Designing a minibinder against a bacterial phosphopantetheine-binding domain

The target was a bacterial phosphopantetheine-binding domain: MSDTTLSEFTLEDLKRVLLAAAGAPDGAGLDGDILDLSFEDLGYDSIALLETVGHVERERGLSLEDSVVAEANTPRLFLEFVNGTVPVARAS

The starting binder was: SELSEEEIEKLIREIIEIYFNEDIEILRRYGLEELIEPLEKYYEENMEEMIEAMKKELSSEELKNYKNPKIKNIANYFFFKFLRKVLQ

A model of the two together, with the target as the first chain:
């Protein structure tokens, strides 16, 4: 492991994961100023969010609380939630 | 003047039924109809917790709009918990 710290989870990371886990949305798309649009406004339902959260957890070794969908319903809040979560092996 | 506790709980149960039906439509869209009966049981088992969560977070005025973001957040939290339990 050449870098012992997790890199910041960025908006570009979130876009990549959303597309990989849930696909392109029918709504506004991801190519604009989306930071403060809800995931529902972006066209993502709860199953799409389940797949997105699972992908983030696997990729980064995190365990995201179920409350993420209630507390972090925009990309901005989701990025903050993910970046504030410690890896499972080091949670205390 | 204001709604009684019983009237508030009845309104909340009506809201929960709306979201239950929306959850069913999501399951159907993904071909997961086998999860409808487990979802019904999940709602029955968690009804009191859902009611208390909504009473804690929402005023009687906010409850008049079932699309209120606080209501949607609570409903999505419970459905997300269900999905993680049955699909993980």
């Amino acid at each position: 492991m050449s870098d012992t710290t997790l890199s910041e989870f960025t908006l570009e990371d979130l876009k990549r994961v959303l597309l990989a886990a849930a696909g392109a949305p029918d709504g506004a798309g991801l190519d604009g100023d989306i930071l403060d649009l809800s995931f529902e406004d972006l066209g993502y339902d709860s199953i799409a969010l389940l797949e997105t959260v699972g992908h983030v957890e696997r990729e980064r070794g995190l365990s995201l609380e179920d409350s993420v969908v209630a507390e972090a319903n925009t990309p901005r809040l989701f990025l903050e939630f993910v970046n504030g979560t410690v890896p499972v092996a080091r949670a205390s | 003047s204001e709604l009684s506790e019983e009237e508030i709980e009845k309104l909340i149960r009506e809201i929960i039924e709306i979201y239950f039906n929306e959850d069913i439509e999501i399951l159907r869209r993904y071909g997961l109809e086998e999860l409808i009966e487990p979802l019904e049981k999940y709602y029955e088992e968690n009804m009191e917790e859902m009611i208390e969560a909504m009473k804690k977070e929402l005023s009687s005025e906010e409850l008049k709009n079932y699309k209120n973001p606080k209501i949607k957040n609570i409903a999505n939290y419970f459905f997300f918990k269900f999905l993680r339990k049955v699909l993980q």

Every structure and outcome here was computed by a model, not measured in a lab.

Round one changed the binder's Tyr30 to His, Lys72 to Tyr and Tyr77 to Glu. Tyr30 had hydrogen-bonded to target Asp45 and packed against it and Ile47, Lys72 had formed a salt bridge with target Glu40, and Tyr77 had rested on target Asp66 and Ser67. Predicted binding was impaired. His30 and Glu77 kept the old contacts, but Tyr72 traded the salt bridge for packing on target Asn73, and neighbouring contacts shifted. Losing that charge pair while placing an acid beside target Asp66 may explain the decline.

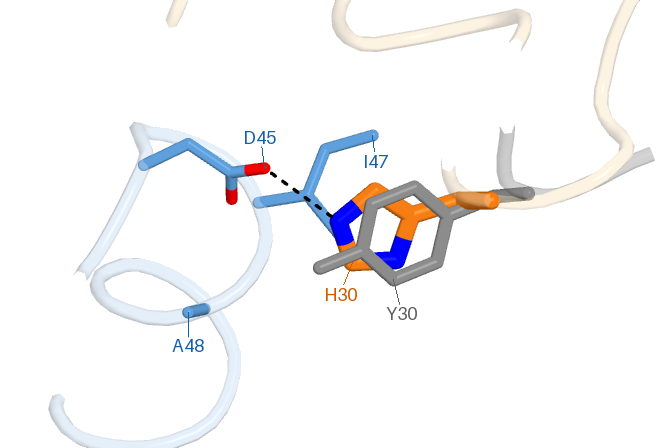
Tyr30 to His near target Asp45, Ile47 and Ala48, with the old side chain gray, the new one orange and the target blue. The close-ups each come from a single predicted structure, whose polar contacts are dashed; the discussion ignores those that don't recur across predictions.

Round two combined Tyr30 to His with Phe80 to Trp and Gln88 to Ser. Phe80, in the binder's third helix, had nestled against target Leu50, Val53, Asp66 and Val69, while Gln88 grazed target Leu50. The replacements reduced modelled binding. Ser88 lost touch, yet Trp80 also reached target Leu49 and Val68 and hydrogen-bonded to Asp66. The contacts do not explain this result.

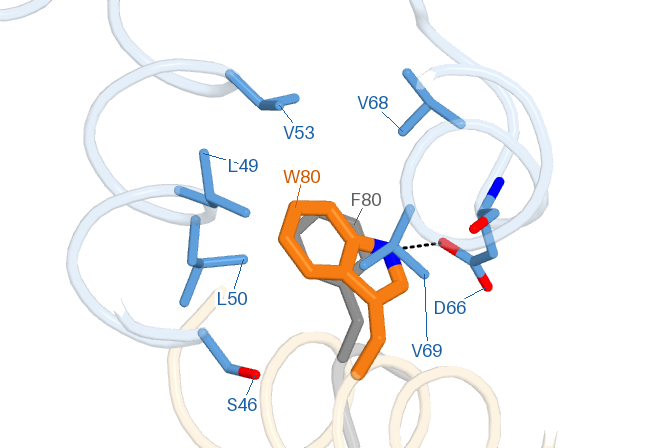
Phe80 to Trp among target Leu49, Leu50, Val53, Asp66 and Val69.

Round three tried Arg29 to Ile, Phe80 to Val and Arg84 to Met. Arg29 had paired with target Asp45. Arg84 had lain across target Leu50, bridged to Glu57 and Asp66, and hydrogen-bonded to the Leu64 backbone. This binder badly underperformed the working design in prediction, with no reliable pose. Removing both positive charges and an aromatic ring probably cost too much.

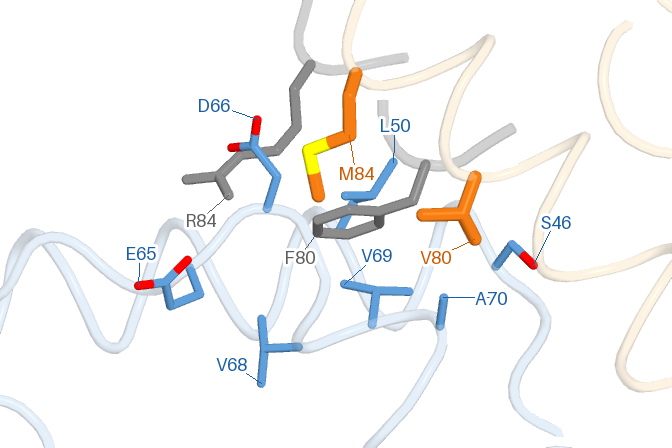
Phe80 to Val and Arg84 to Met near target Leu50, Asp66 and Val69.

Round four brought Asn76 to Ser, Tyr77 to Asn and Gln88 to Tyr. Asn76 had only brushed target Ser46 and Val69, so Tyr77 had the firmest contact of the three. The variant was predicted to bind far worse, and its placement was uncertain. Shorter side chains may have left target Asp66 and its neighbours poorly covered.

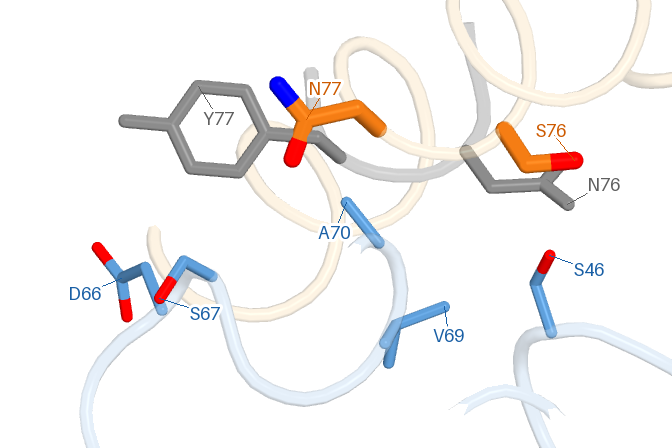
Tyr77 to Asn and Asn76 to Ser near target Ser46, Asp66, Ser67 and Val69.

Round five changed Pro38 to Leu and Ser60 to Leu in the binder's second helix, and Pro69 to Gln in its third. None had touched the target consistently. Predicted affinity increased, and this became the working design. Only Gln69 reached the target, skimming its Asn73, so contacts explain little. Proline lacks the backbone hydrogen that helices use for bonding, and leucine favors helices, so the trio may have steadied the fold.

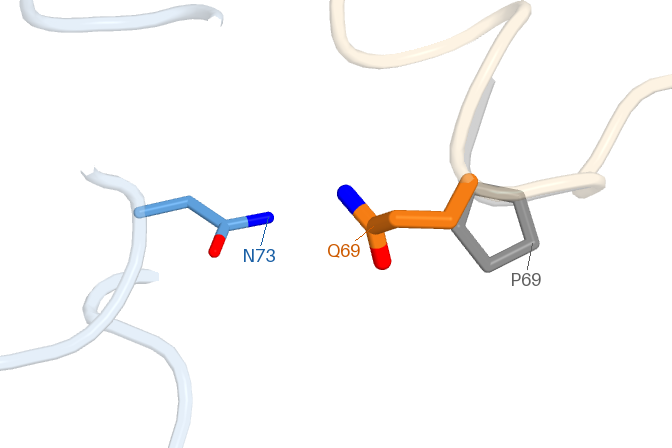
Pro69 to Gln beside target Asn73.

Round six introduced Ile26 to Tyr, Arg29 to Phe and Lys72 to Phe. Ile26, in the first helix, had packed against target Asp45 and Ile47, and the other two had supplied salt bridges. The prediction was a much poorer binder with no dependable pose. Uncharged rings cannot form salt bridges with target Asp45 and Glu40, a likely part of the problem.

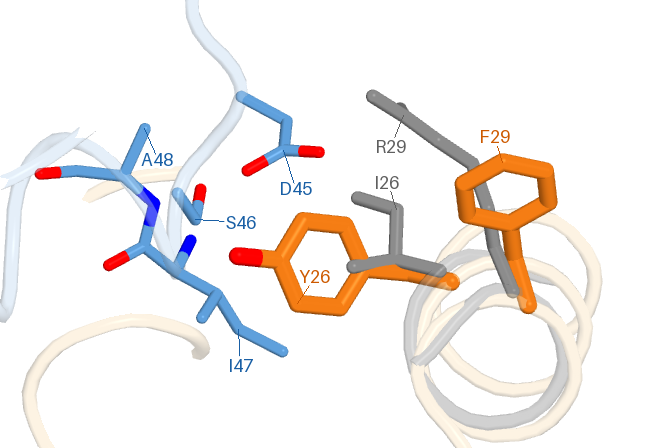
Ile26 to Tyr and Arg29 to Phe, overlaid on the earlier pose near target Asp45 and Ile47.

In round seven the binder took Phe79 to Ile, Lys81 to Glu and Leu83 to Asp. Phe79 had touched target Ser46, Lys81 target Asp66, and Leu83 target Ser46, Ile47 and Leu50. Computed binding was severely impaired, and the model could not settle on a complex. One new acid would face a greasy patch and the other a like charge, both plausibly costly.

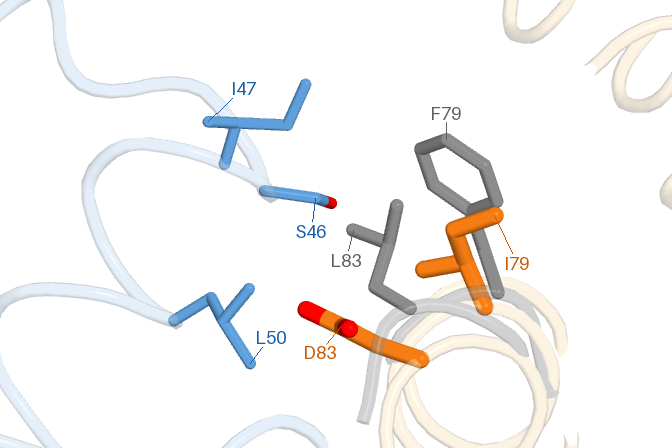
Leu83 to Asp and Phe79 to Ile, overlaid on the earlier pose near target Ser46, Ile47 and Leu50.

Round eight made Lys72 to Leu, Asn76 to Ala and Arg84 to Asp, altering two salt-bridging residues and a marginal contact. This sharply reduced predicted binding and left no trustworthy pose. Asp84 would probably repel the target acids that arginine had attracted, Glu57 and Asp66.

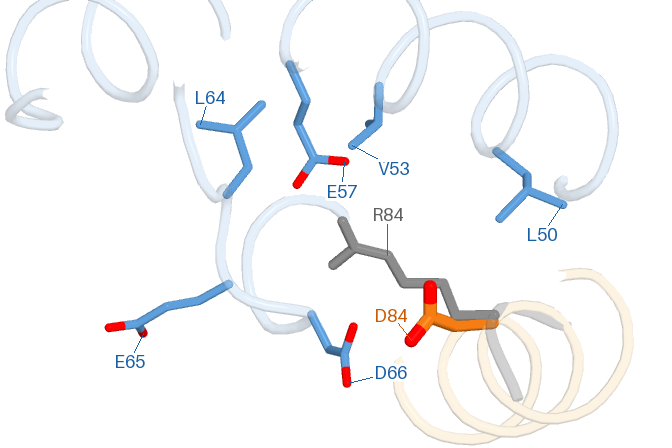
Arg84 to Asp, overlaid on the earlier pose near target Leu50, Glu57 and Asp66.

Round nine tested Leu32 to Tyr, Phe79 to Tyr and Phe80 to Leu. Leu32 had just reached target Ile47, while the phenylalanines had covered target Ser46 and the patch around Val53. The variant fell far short of the working design in modelled binding. Tyr32 packed on target Ile47 and Tyr79 stayed on Ser46, but Leu80 touched only Val69 and Ala70. The binder's Asn73 also lost its packing and backbone hydrogen bond with target Ala70. Leucine may have been too small to span the ring's patch.

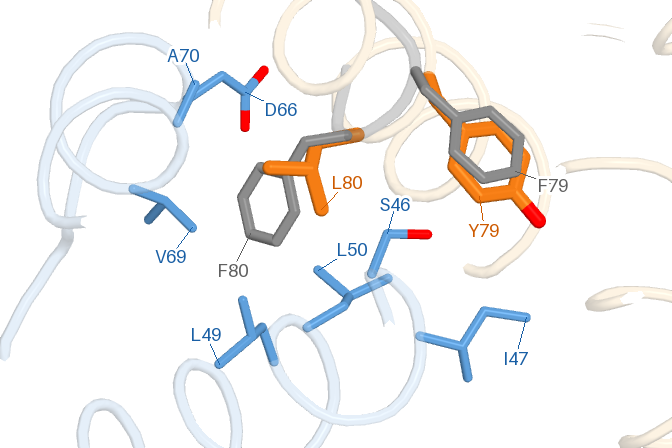
Phe80 to Leu and Phe79 to Tyr near target Ser46, Leu50, Val69 and Ala70.

Round ten changed Tyr30 to Val, Gln69 to Gly and Arg84 to His, involving partners of target Asp45, Asn73 and Glu57 respectively. The binder was expected to bind much more weakly, and no clear pose emerged. Valine has no side-chain hydrogen bond to offer, glycine loosens helices, and histidine is shorter than arginine and mostly neutral. Any of these could have contributed.

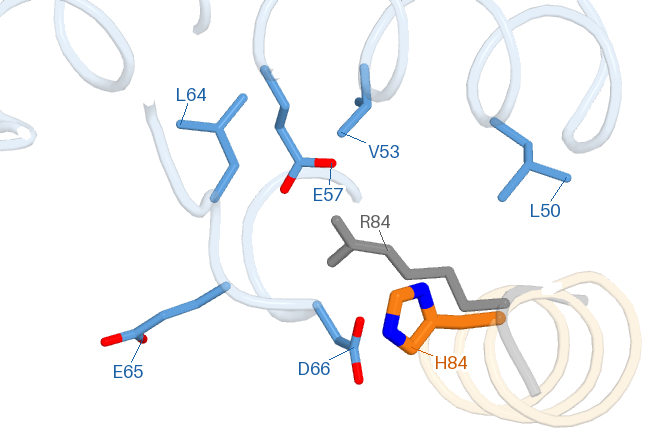
Arg84 to His, overlaid on the earlier pose near target Glu57, Leu64 and Asp66.

Round eleven paired Leu32 to His and Asn76 to Asp, both at light contacts, with Phe80 to Trp on the patch around target Val53. Predicted affinity dropped steeply, leaving the pose unresolved. Trp80 had docked in round two, which casts some suspicion on its companions, perhaps the extra acid facing an acidic target.

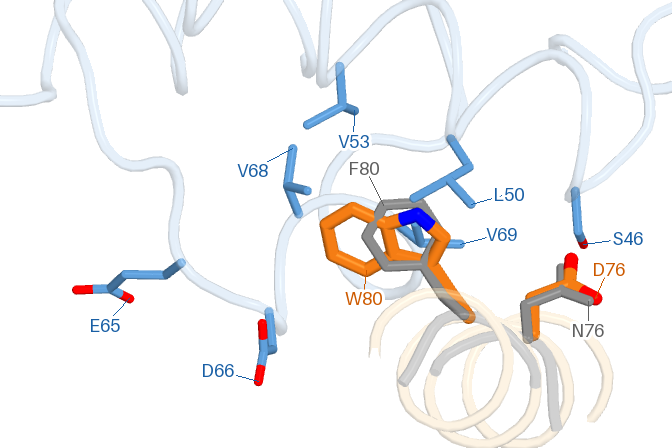
Phe80 to Trp and Asn76 to Asp near target Ser46, Leu50, Asp66 and Val69.

Round twelve used Tyr30 to Trp, Tyr77 to Arg and Arg84 to His. The old residues had met target Asp45, Ser67 and Glu57 respectively, among others. The model predicted a far poorer binder and could not place it reliably. A new arginine near target Asp66 apparently could not make up for the other changes.

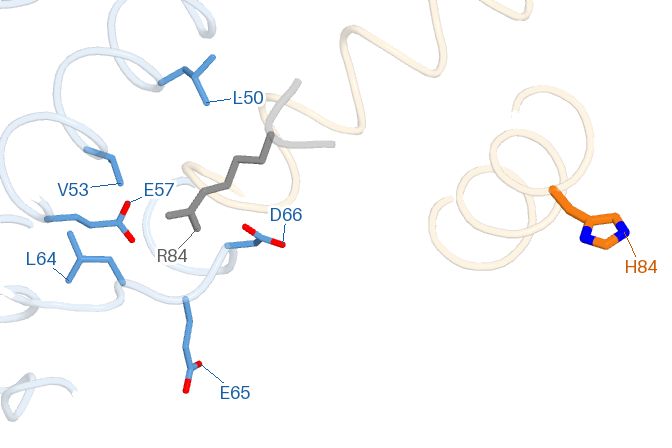
Arg84 to His, overlaid on the earlier pose beside target Leu50, Glu57 and Asp66.

Round thirteen changed Lys72 to His, Lys81 to Ala and Leu83 to Ile. The lysines had faced target Glu40 and Asp66, and the leucine target Ile47 and Leu50. Predicted binding suffered heavily, with no convincing complex. Less positive charge is a plausible cause, and isoleucine's branching near the backbone may also have fitted poorly.

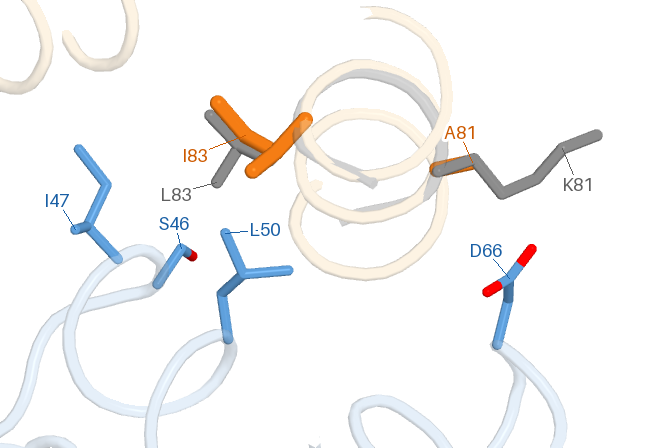
Leu83 to Ile and Lys81 to Ala, overlaid on the earlier pose near target Ile47, Leu50 and Asp66.

Round fourteen tried Leu27 to Phe, Tyr30 to Phe and Leu32 to Ala. Leu27 had no lasting target contact, while the other two had bordered target Ile47. The replacements greatly reduced computed binding and left the docking uncertain. Phe30 lacks the hydroxyl for bonding to target Asp45, though disturbed packing within the binder is another possibility.

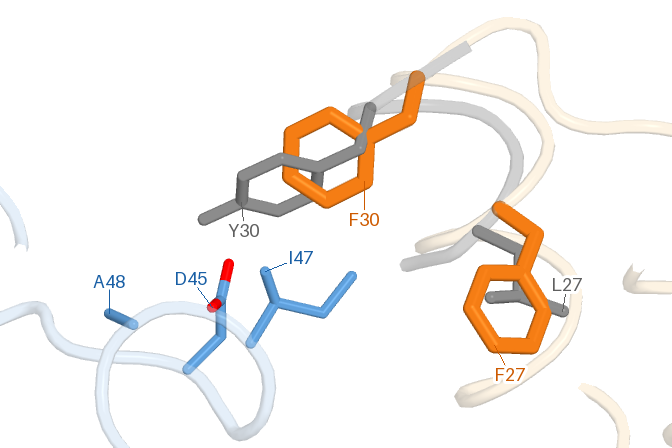
Tyr30 to Phe and Leu27 to Phe, overlaid on the earlier pose near target Asp45 and Ile47.

Round fifteen combined Glu2 to Asn and Leu63 to Asp, both in loops without steady target contact, with Tyr30 to His beside target Asp45 and Ile47. This binder outperformed the working design in predicted binding and replaced it. His30 preserved tyrosine's hydrogen bond and packing, the loop residues stayed clear, and a hydrogen bond between binder Asn73 and target Asn73 disappeared. The contacts do not explain the gain, and His30 cannot take the credit, having also appeared in two poorer variants.

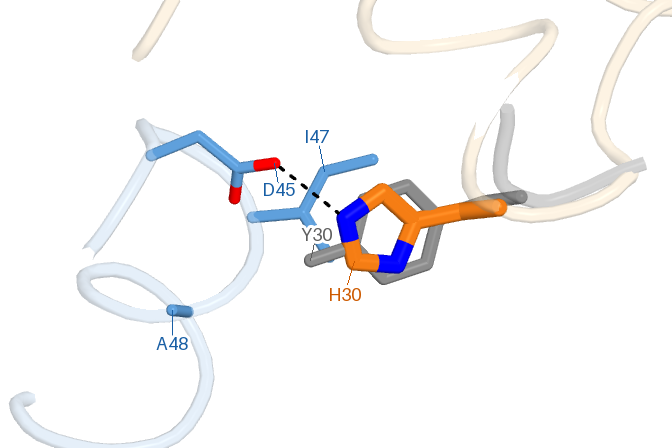
Tyr30 to His beside target Asp45, Ile47 and Ala48.

Round sixteen made Asn73 to Lys, Phe80 to Val and Arg84 to Glu. The binder's Asn73 had held target Ala70, and the other two had shared target Leu50 and Asp66. The variant was predicted to bind far worse and lacked a credible pose. A shrunken hydrophobic contact and a reversed charge were the likely liabilities.

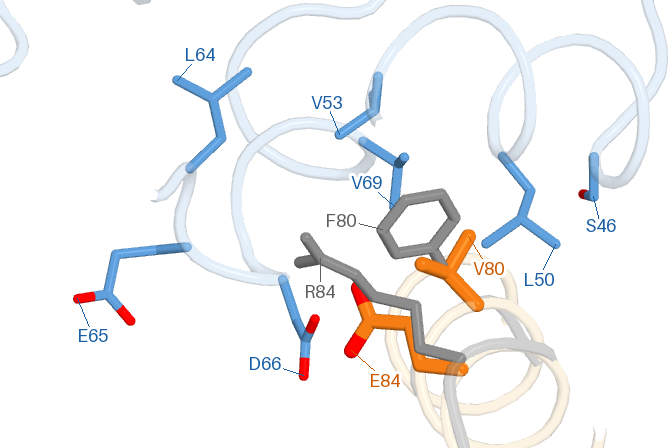
Phe80 to Val and Arg84 to Glu, overlaid on the earlier pose near target Leu50, Val53 and Asp66.

Round seventeen changed Arg29 to Asn, Leu83 to Met and Leu87 to Tyr. Arg29 had bridged to target Asp45, and both leucines had leaned on target Leu50. Modelled affinity decreased greatly. Met83 and Tyr87 still met target Leu50, but Met83 missed Ser46, Asn29 made no steady contact, and the binder's Ile26 slipped off target Asp45. A looser hold on that acid may have been the main cost.

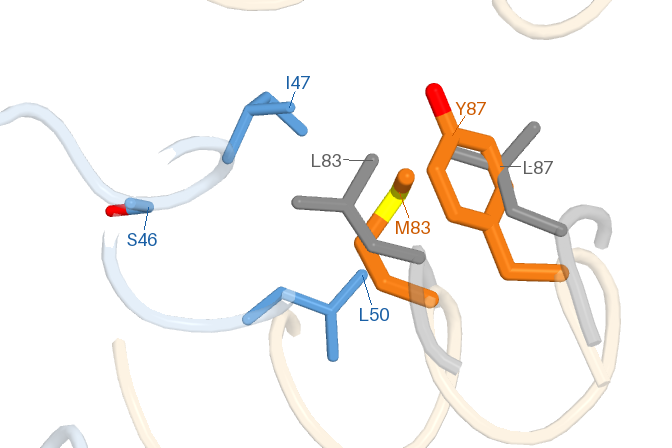
Leu83 to Met and Leu87 to Tyr near target Ser46, Ile47 and Leu50.

The best design came from round fifteen and carried Glu2 to Asn, Tyr30 to His, Pro38 to Leu, Ser60 to Leu, Leu63 to Asp and Pro69 to Gln. It had a confidently modelled interface and was predicted to bind far better than the starting binder.

Its sequence was: SNLSEEEIEKLIREIIEIYFNEDIEILRRHGLEELIELLEKYYEENMEEMIEAMKKELSLEEDKNYKNQKIKNIANYFFFKFLRKVLQ

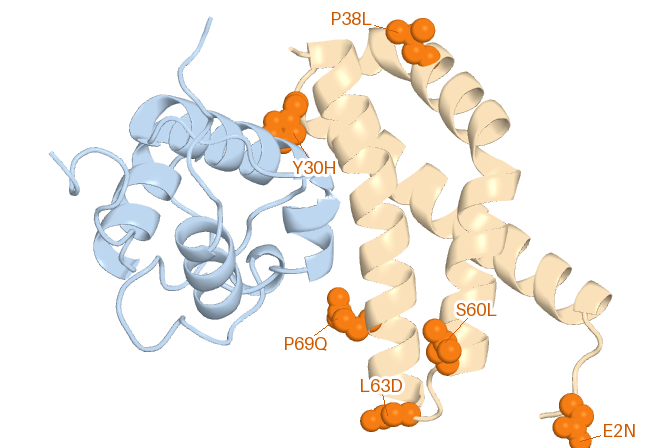
The final complex, with the target pale blue, the binder pale orange and side chains that differ from the start as orange spheres.

Because replacements always came in threes, the preferences at single positions are inferences. The predictions favor a hydrophobic core on the binder's third helix, with Phe80 spanning target Leu50, Val53 and Val69, Leu83 on Ile47 and Leu50, and Phe79, Tyr77 and Leu87 alongside. Around it they favor positive side chains facing the target's acids: Arg84 for Glu57 and Asp66, Lys81 near Asp66, Lys72 for Glu40 and Arg29 for Asp45. Binder position 30 appears to want a hydrogen-bonding ring of tyrosine or histidine size, with Ile26 packed nearby, while the binder's Asn73 holds the backbone of target Ala70.

The predictions argue against removing those charges, adding acids to the binding face, or making residue 80 smaller or larger. Both modelled gains came from sets that kept the interface chemistry and mostly changed residues outside it.